# Binder design against ribosomal protein uL30

The target is large ribosomal subunit protein uL30 from Clostridia.

Target sequence: MAETKKPAAKKPAAKKPAVKKAASLTIKLTRSLSGRSEKQIATAQSLGLKKIGDVTVQPDNAQTNGKIAKISHMVLVTKA

Starting binder sequence: PSNAELRKLFKAKYDELLAIGERGGSMRAVMRVAREARRIFKANEKKADDAVEEIHNKVMDLIDDYILLLQ

Predicted starting complex, target first:
């Protein structure tokens, strides 16, 4: 998990590991959706990806990662 | 067609694409195979198992590569 240089603390006196910034994923479509299964097409479109080269930014959470797993062979994912 | 028959059909499309590339194939030849592969998969998508989808994805990936090369 990528972290920024300096997380912002909202309150002092936190004794647990620092608050992380909201993580996001940059997802780029690298393969054509043409001819793929309806499930793969629907997953890509739910992320806002339609054509090769399309980029979307999504939150780094279980839902997004589940979608990426379904189309992992068609996308390039970078942590933002 | 059965899932076994679909796998053979898409494997044949994959082999056909390789042959097209080996002889310096044209965009027209690639797009013909692409249209056929898409039509067949769409007609059988609901019953296609994971193995059929996997070989079909390989066919579509190769088509993507050839389109990039030939454009």
């Amino acid at each position: 998990m990528a972290e920024t240089k300096k997380p912002a603390a909202k309150k002092p006196a936190a004794k647990k590991p620092a608050v992380k910034k909201a993580a996001s994923l940059t997802i780029k479509l690298t393969r054509s959706l043409s001819g793929r299964s309806e499930k793969q097409i629907a997953t890509a479109q739910s992320l806002g990806l339609k054509k090769i080269g399309d980029v979307t930014v999504q939150p780094d959470n279980a839902q997004t990662n589940g979608k990426i797993a379904k189309i992992s062979h068609m996308v390039l994912v970078t942590k933002a | 067609p059965s899932n076994a028959e679909l796998r053979k059909l898409f494997k044949a499309k994959y082999d056909e694409l390789l042959a097209i590339g080996e002889r310096g194939g044209s965009m027209r030849a690639v797009m013909r195979v692409a249209r056929e592969a898409r039509r067949i998969f769409k007609a059988n998508e609901k019953k296609a198992d994971d193995a059929v989808e996997e070989i079909h994805n390989k066919v579509m990936d190769l088509i993507d590569d050839y389109i990039l090369l030939l454009q």

All structures and outcomes described here are computed predictions rather than measurements, and real binding may differ.

## 1. E53S/H56Q/M60G

The starting design is the first template. Its Glu53 hydrogen-bonds to target Ser37 and Gln40, His56 bonds to the backbone of target Gly35, and Met60 rests against target Arg36. With E53S/H56Q/M60G, predicted binding deteriorates versus the template. The variant has no reliable docking position. Serine may lack the necessary reach, and glycine removes a packing surface while tending to loosen helices.

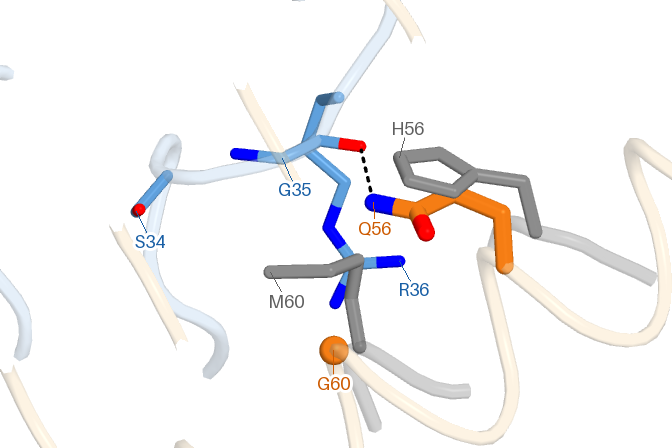
H56Q/M60G near target Ser34, Gly35 and Arg36, with old side chains in gray, new ones in orange and target residues in blue. Throughout, dashed lines are the polar contacts of just the one model drawn; the discussion ignores those that don't recur across predictions.

## 2. E45K/D64E

Binder Glu45 touches target Ser37 and Glu38, hydrogen-bonding to the latter's backbone despite their like charges. Binder Asp64 bonds to the backbone of target Ser32 and forms a salt bridge with target Arg36. When it comes to E45K/D64E, modelled binding gets worse. The new contacts are uncertain. Lysine would remove the charge repulsion, but its side chain cannot accept a backbone hydrogen bond, which may matter more.

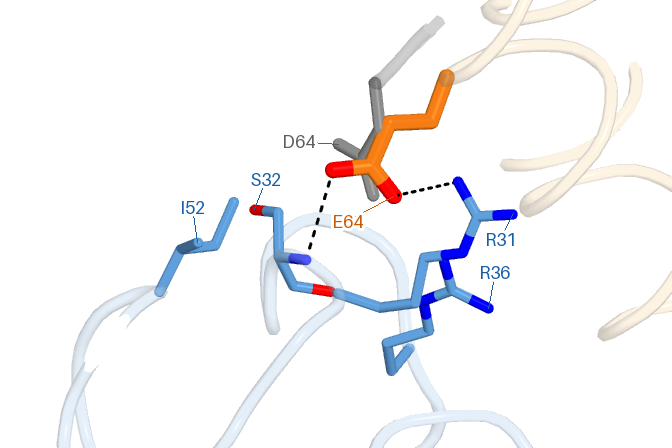
D64E with target Arg31, Ser32, Arg36 and Ile52.

## 3. E53I/M60G/D61I

Binder Asp61 forms salt bridges with target Arg31 and Arg36, Met60 lies against the latter, and Glu53 bonds to target Ser37 and Gln40. E53I/M60G/D61I is predicted to weaken binding greatly. No clear binding mode emerges. Isoleucine offers neither charge nor side-chain hydrogen bonds, so it probably suits this polar surface poorly, though glycine may share the blame.

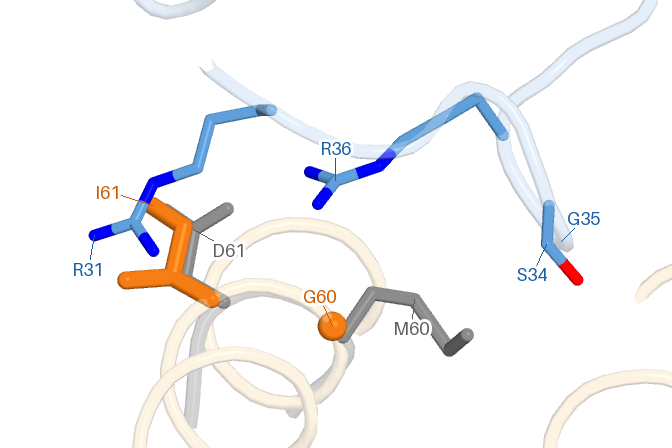
M60G/D61I overlaid on the template's pose, with target Arg31, Ser34, Gly35 and Arg36.

## 4. E53Q/H56F/D61S

In the binder's third helix, Glu53 reaches target Ser37 and Gln40, His56 the target's Gly35 backbone, and Asp61 target Arg31 and Arg36. The binder bearing E53Q/H56F/D61S is expected to engage the target far less tightly than the template does. Its placement is unresolved. Plausible causes include losing negative charge beside the arginines and phenylalanine's inability to replace histidine's hydrogen bond.

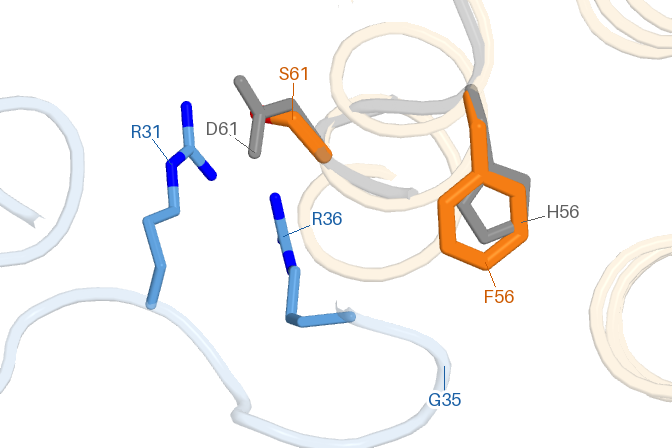
H56F/D61S overlaid on the template's pose, with target Arg31, Gly35 and Arg36.

## 5. F41Y/D61Q/D65E

Binder Phe41 sits against target Ser37. Binder Asp61 and Asp65 pair with target Arg31, and Asp61 also with target Arg36. The model estimates that F41Y/D61Q/D65E sharply diminishes binding. It cannot place the variant reliably. Neutral glutamine cannot keep the salt bridges of Asp61, a likely cost, although the more conservative changes beside it may also contribute.

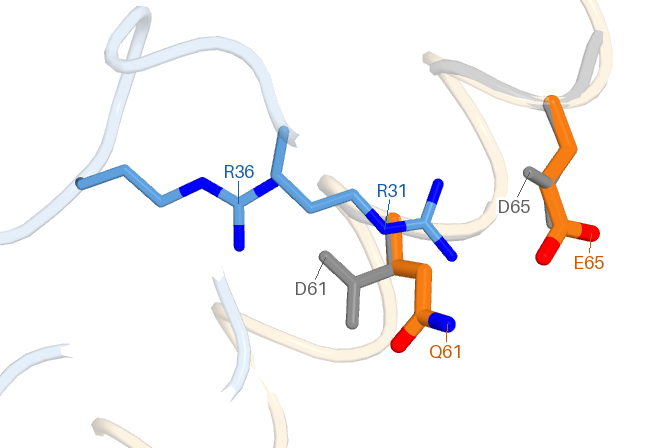
D61Q/D65E superimposed on the template's pose, beside target Arg31 and Arg36.

## 6. D61W/D65E

Binder Asp61 and Asp65, a helical turn apart, share target Arg31, while Asp61 also holds target Arg36. If the binder acquires D61W/D65E, the complex is predicted to be much less stable. The new side chains have no dependable contacts. A bulky, uncharged tryptophan is probably a poor substitute for a small carboxylate between arginines, though its effect is not isolated.

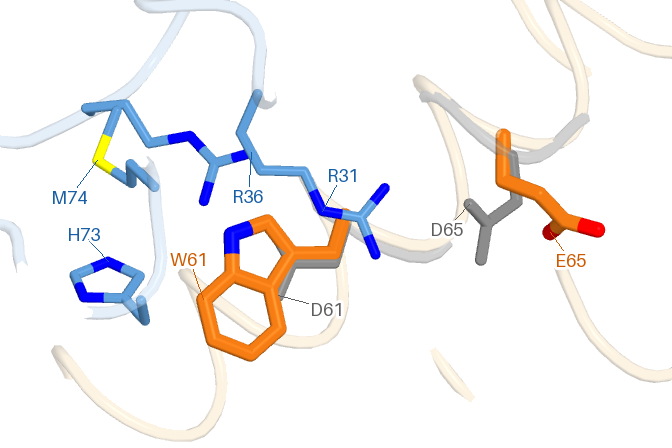
D61W/D65E overlaid on the template's pose, with target Arg31, Arg36, His73 and Met74.

## 7. H56Q/D61W

Binder His56 bonds to the target's Gly35 backbone, and Asp61 bridges target Arg31 and Arg36. With H56Q/D61W, computed binding deteriorates versus the template. The docking is again uncertain. Both variants carrying Trp61 fare worse, consistent with a need for charge there, but the contacts do not explain why this one suffers less.

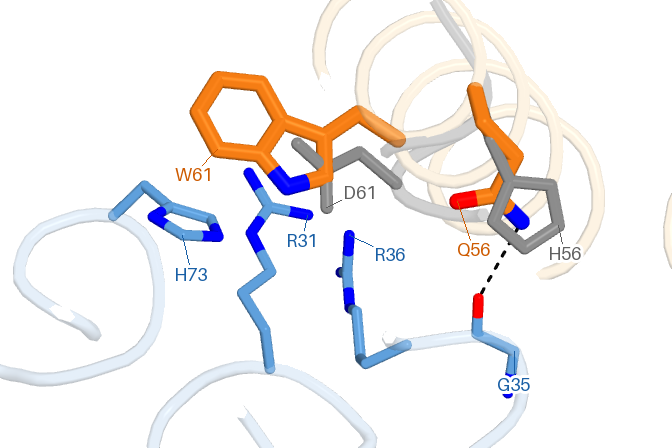
H56Q/D61W with target Arg31, Gly35, Arg36 and His73.

## 8. R38K/N57F

Binder Arg38 lies along target Ser34 and Gly35 and hydrogen-bonds to the serine, while binder Asn57 bonds to target Arg36. For R38K/N57F, predicted binding to the target gets worse. No trustworthy arrangement is found. Lysine keeps the charge with less reach, and phenylalanine gives up a polar amide, so lost hydrogen bonding may be responsible.

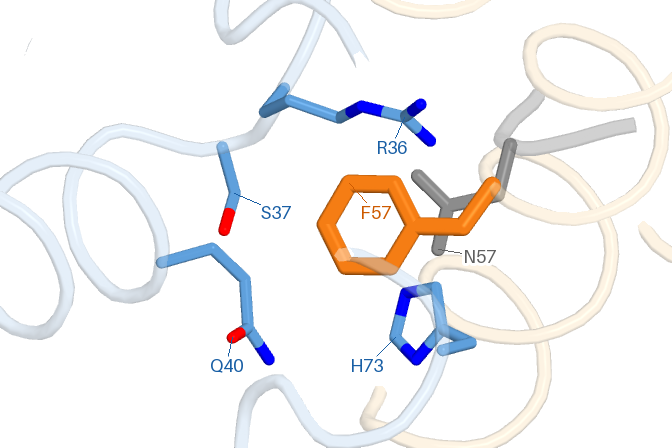
N57F with target Arg36, Ser37, Gln40 and His73.

## 9. E53D/N57S/D61E

Binder Glu53 bonds to target Ser37 and Gln40, Asn57 to target Arg36, and Asp61 to target Arg31 and Arg36. E53D/N57S/D61E greatly weakens modelled binding. The variant finds no well-defined position. Every charge is preserved and each side chain stays polar, which suggests that length and geometry matter somewhere along this face of the helix.

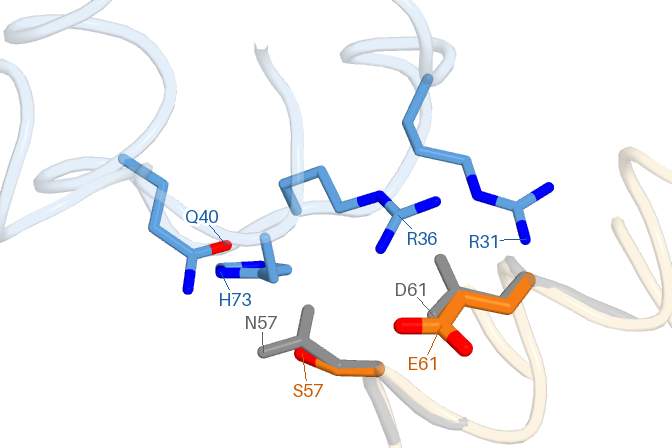
N57S/D61E laid onto the template's pose, with target Arg31, Arg36, Gln40 and His73.

## 10. F41E/E45R/D65E

In the binder's second helix, Phe41 and Glu45 touch target Ser37, and Glu45 bonds to the target's Glu38 backbone. Binder Asp65 pairs with target Arg31. The binder bearing F41E/E45R/D65E is predicted to engage the target less tightly than the template does. Its contacts cannot be assigned. Lost aromatic packing and a lost hydrogen-bond acceptor may outweigh any attraction between the new arginine and target Glu38.

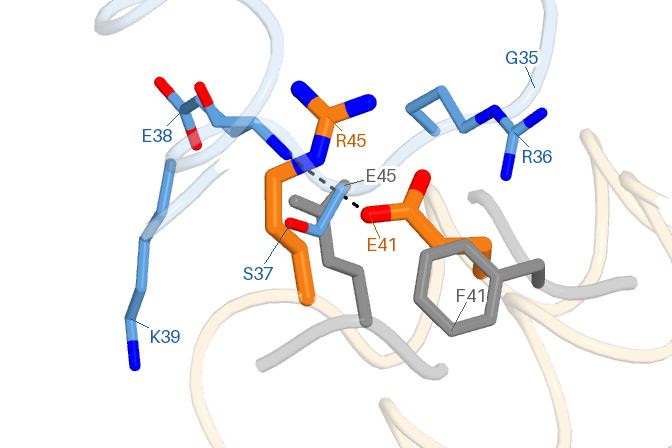
F41E/E45R with target Gly35, Arg36, Ser37, Glu38 and Lys39.

## 11. D15N/A51E

Binder Asp15, in the first helix, and Ala51, in the third, make no consistent contact with the target. The model estimates that D15N/A51E boosts binding, and this variant becomes the template. Neither new residue touches the target steadily, so their contacts do not explain the gain. An indirect effect on the binder's fold or charge distribution is possible.

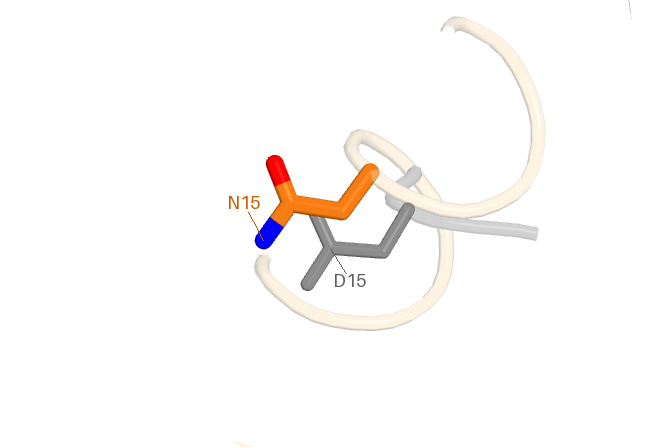
D15N, with no target residue near enough to draw.

## 12. E45D/D64R/D65E

Binder Glu45 bonds to the target's Glu38 backbone. Binder Asp64 touches target Arg31 and Ser32 and pairs with target Arg36, while Asp65 pairs with target Arg31. If the binder acquires E45D/D64R/D65E, the complex is expected to be far less stable. No dependable bound structure results. Arg64 would bring positive charge toward the target's arginines, making repulsion a likely contributor.

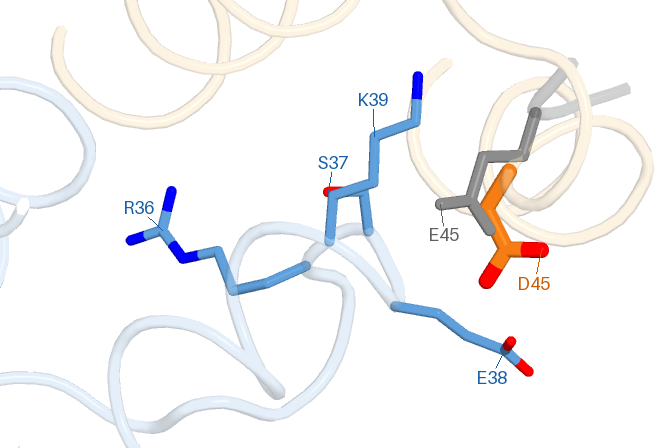
E45D with target Arg36, Ser37, Glu38 and Lys39.

## 13. E45H/D64L

Binder Glu45 and Asp64 hydrogen-bond to the target backbone at Glu38 and Ser32 respectively, and Asp64 also pairs with target Arg36. With E45H/D64L, predicted binding deteriorates steeply versus the template. The binder's orientation is left in doubt. Removing these carboxylates probably loosens its hold at both ends of the target loop, and leucine offers nothing polar in return.

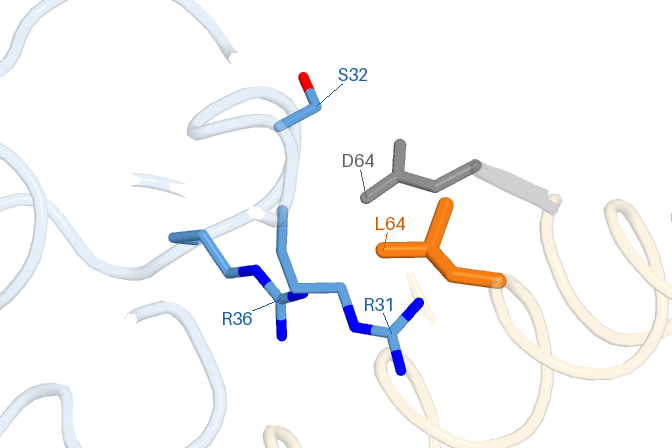
D64L with target Arg31, Ser32 and Arg36.

## 14. F41L/N57L/D64Q

Binder Phe41 leans on target Ser37, Asn57 bonds to target Arg36 and, in this template, His73, and binder Asp64 meets target Arg31, Ser32 and Arg36. When it comes to F41L/N57L/D64Q, computed binding gets much worse. The new interface is too uncertain to read. Leu57 cannot make side-chain hydrogen bonds and Gln64 cannot form a salt bridge, either of which could contribute.

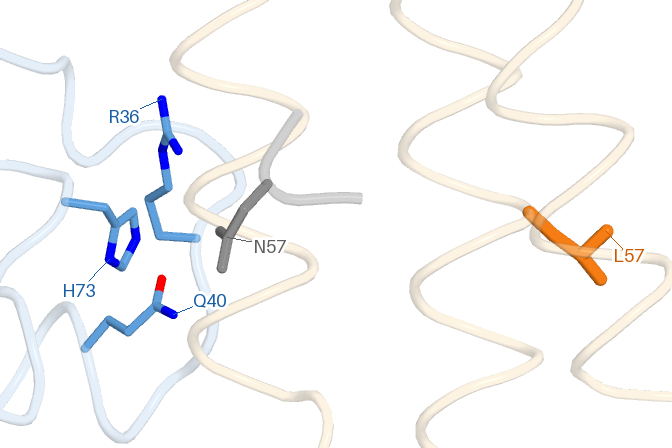
N57L superimposed on the template's pose, with target Arg36, Gln40 and His73.

## 15. K13L/G25L/H56N

Binder Lys13, in the first helix, and Gly25, in a loop, have no lasting target contact, while His56 bonds to the target's Gly35 backbone. K13L/G25L/H56N greatly improves predicted binding, and the variant becomes the template.

Asn56 keeps the backbone bond, and neither leucine engages the target steadily. Elsewhere, binder Met60 gains packing against target Gly35, and binder Arg38 loses its hydrogen bond to target Ser34. The smaller asparagine may let the helix settle closer to the target loop, or the leucines may stabilize the binder itself. No single change can be credited.

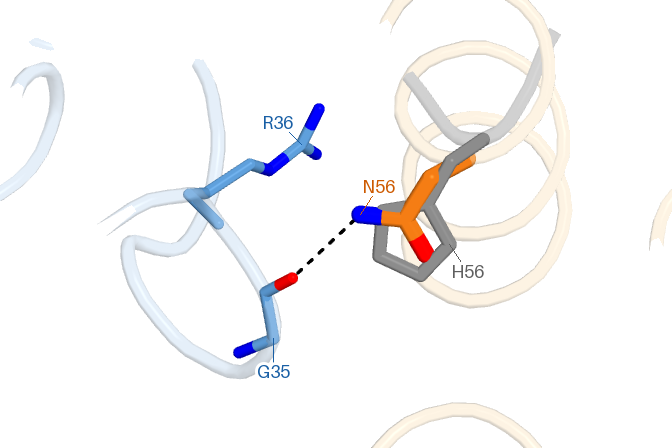
H56N with target Gly35 and Arg36.

## 16. R38K/D61E/D65G

Binder Arg38 now only grazes target Ser34 and Gly35. Binder Asp61 pairs with target Arg31 and Arg36, and Asp65 with target Arg31. The model estimates that R38K/D61E/D65G strongly diminishes binding. It settles on no convincing placement. Glycine removes a salt bridge and may weaken the helix, while the longer Glu61 may misplace its charge.

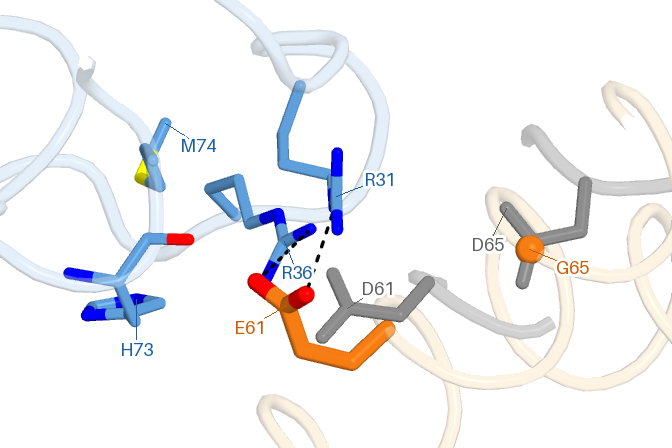
D61E/D65G with target Arg31, Arg36, His73 and Met74.

## 17. E53L/N57D/D64L

Binder Glu53 bonds to target Ser37 and Gln40, Asn57 to target Arg36 and His73, and Asp64 to target Ser32 and Arg36. The binder bearing E53L/N57D/D64L is expected to engage the target much less tightly than the template does. Where it would sit is unclear. Asp57 might attract target Arg36, but any such benefit seems too small to offset the polar contacts the leucines remove.

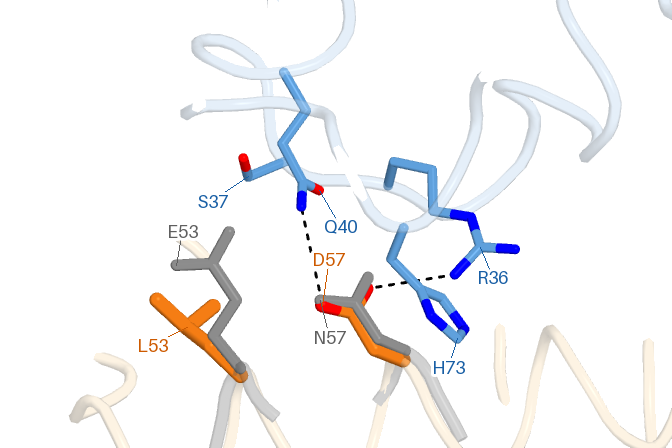
E53L/N57D with target Arg36, Ser37, Gln40 and His73.

## 18. R38L/F41E/D64E

Binder Arg38 brushes target Ser34 and Gly35, Phe41 rests on target Ser37, and Asp64 contacts target Arg31, Ser32 and Arg36. If the binder acquires R38L/F41E/D64E, the complex is predicted to be far less stable.

Leu38 stays peripheral, and Glu64 keeps the aspartate's contacts while adding a salt bridge to target Arg31. Glu41 lies against target Arg36 instead of Ser37, and binder Glu45 loses its packing on target Ser37 and its bond to the target's Glu38 backbone. This suggests that Phe41 helps seat the second helix, and that an extra salt bridge does not make up for disturbing it.

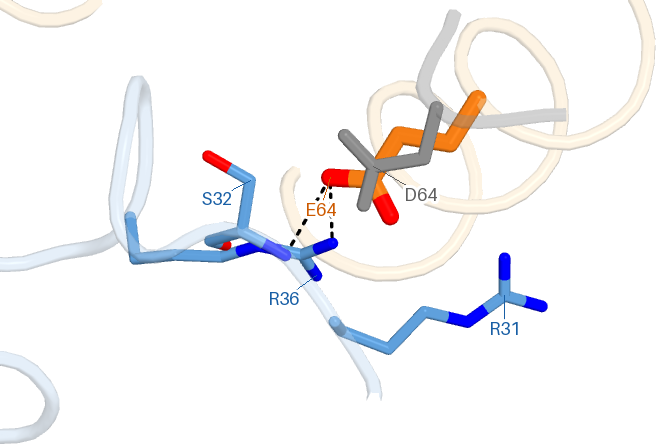
D64E with target Arg31, Ser32 and Arg36.

## The final design and what the target wants

The best design comes from trial 15 and carries D15N/A51E together with K13L/G25L/H56N. Its predicted binding is far better than that of the starting design.

Final binder sequence: PSNAELRKLFKALYNELLAIGERGLSMRAVMRVAREARRIFKANEKKADDEVEEINNKVMDLIDDYILLLQ

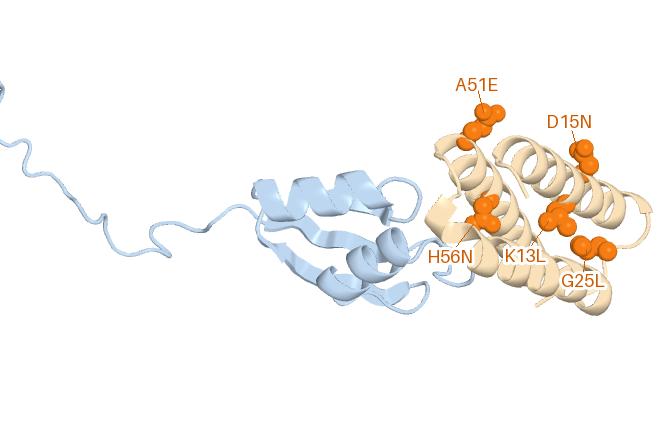
The final complex, with the target in pale blue, the binder in pale orange and side chains that differ from the start as orange spheres.

The predictions favor an acidic, polar helix face against the target loop from Arg31 to Ser37. Binder Asp61, Asp64 and Asp65 supply short carboxylates for target Arg31 and Arg36. Binder Glu53 bonds to target Ser37 and Gln40, Asn57 to target Arg36 and His73, and Met60 provides packing over target Gly35 and Arg36. Position 56 suits a hydrogen-bonding partner for the target's Gly35 backbone, with asparagine in the best design. On the second helix, aromatic Phe41 and the carboxylate of Glu45 are favored against target Ser37 and Glu38.

The predictions disfavor combinations that reverse these charges, replace polar contacts with hydrophobic side chains, or put glycine in the third helix. Even swaps between aspartate and glutamate appear only in poorer variants, although every change is tested alongside others. Both predicted gains come with the interface chemistry preserved and changes made mostly outside the contact surface.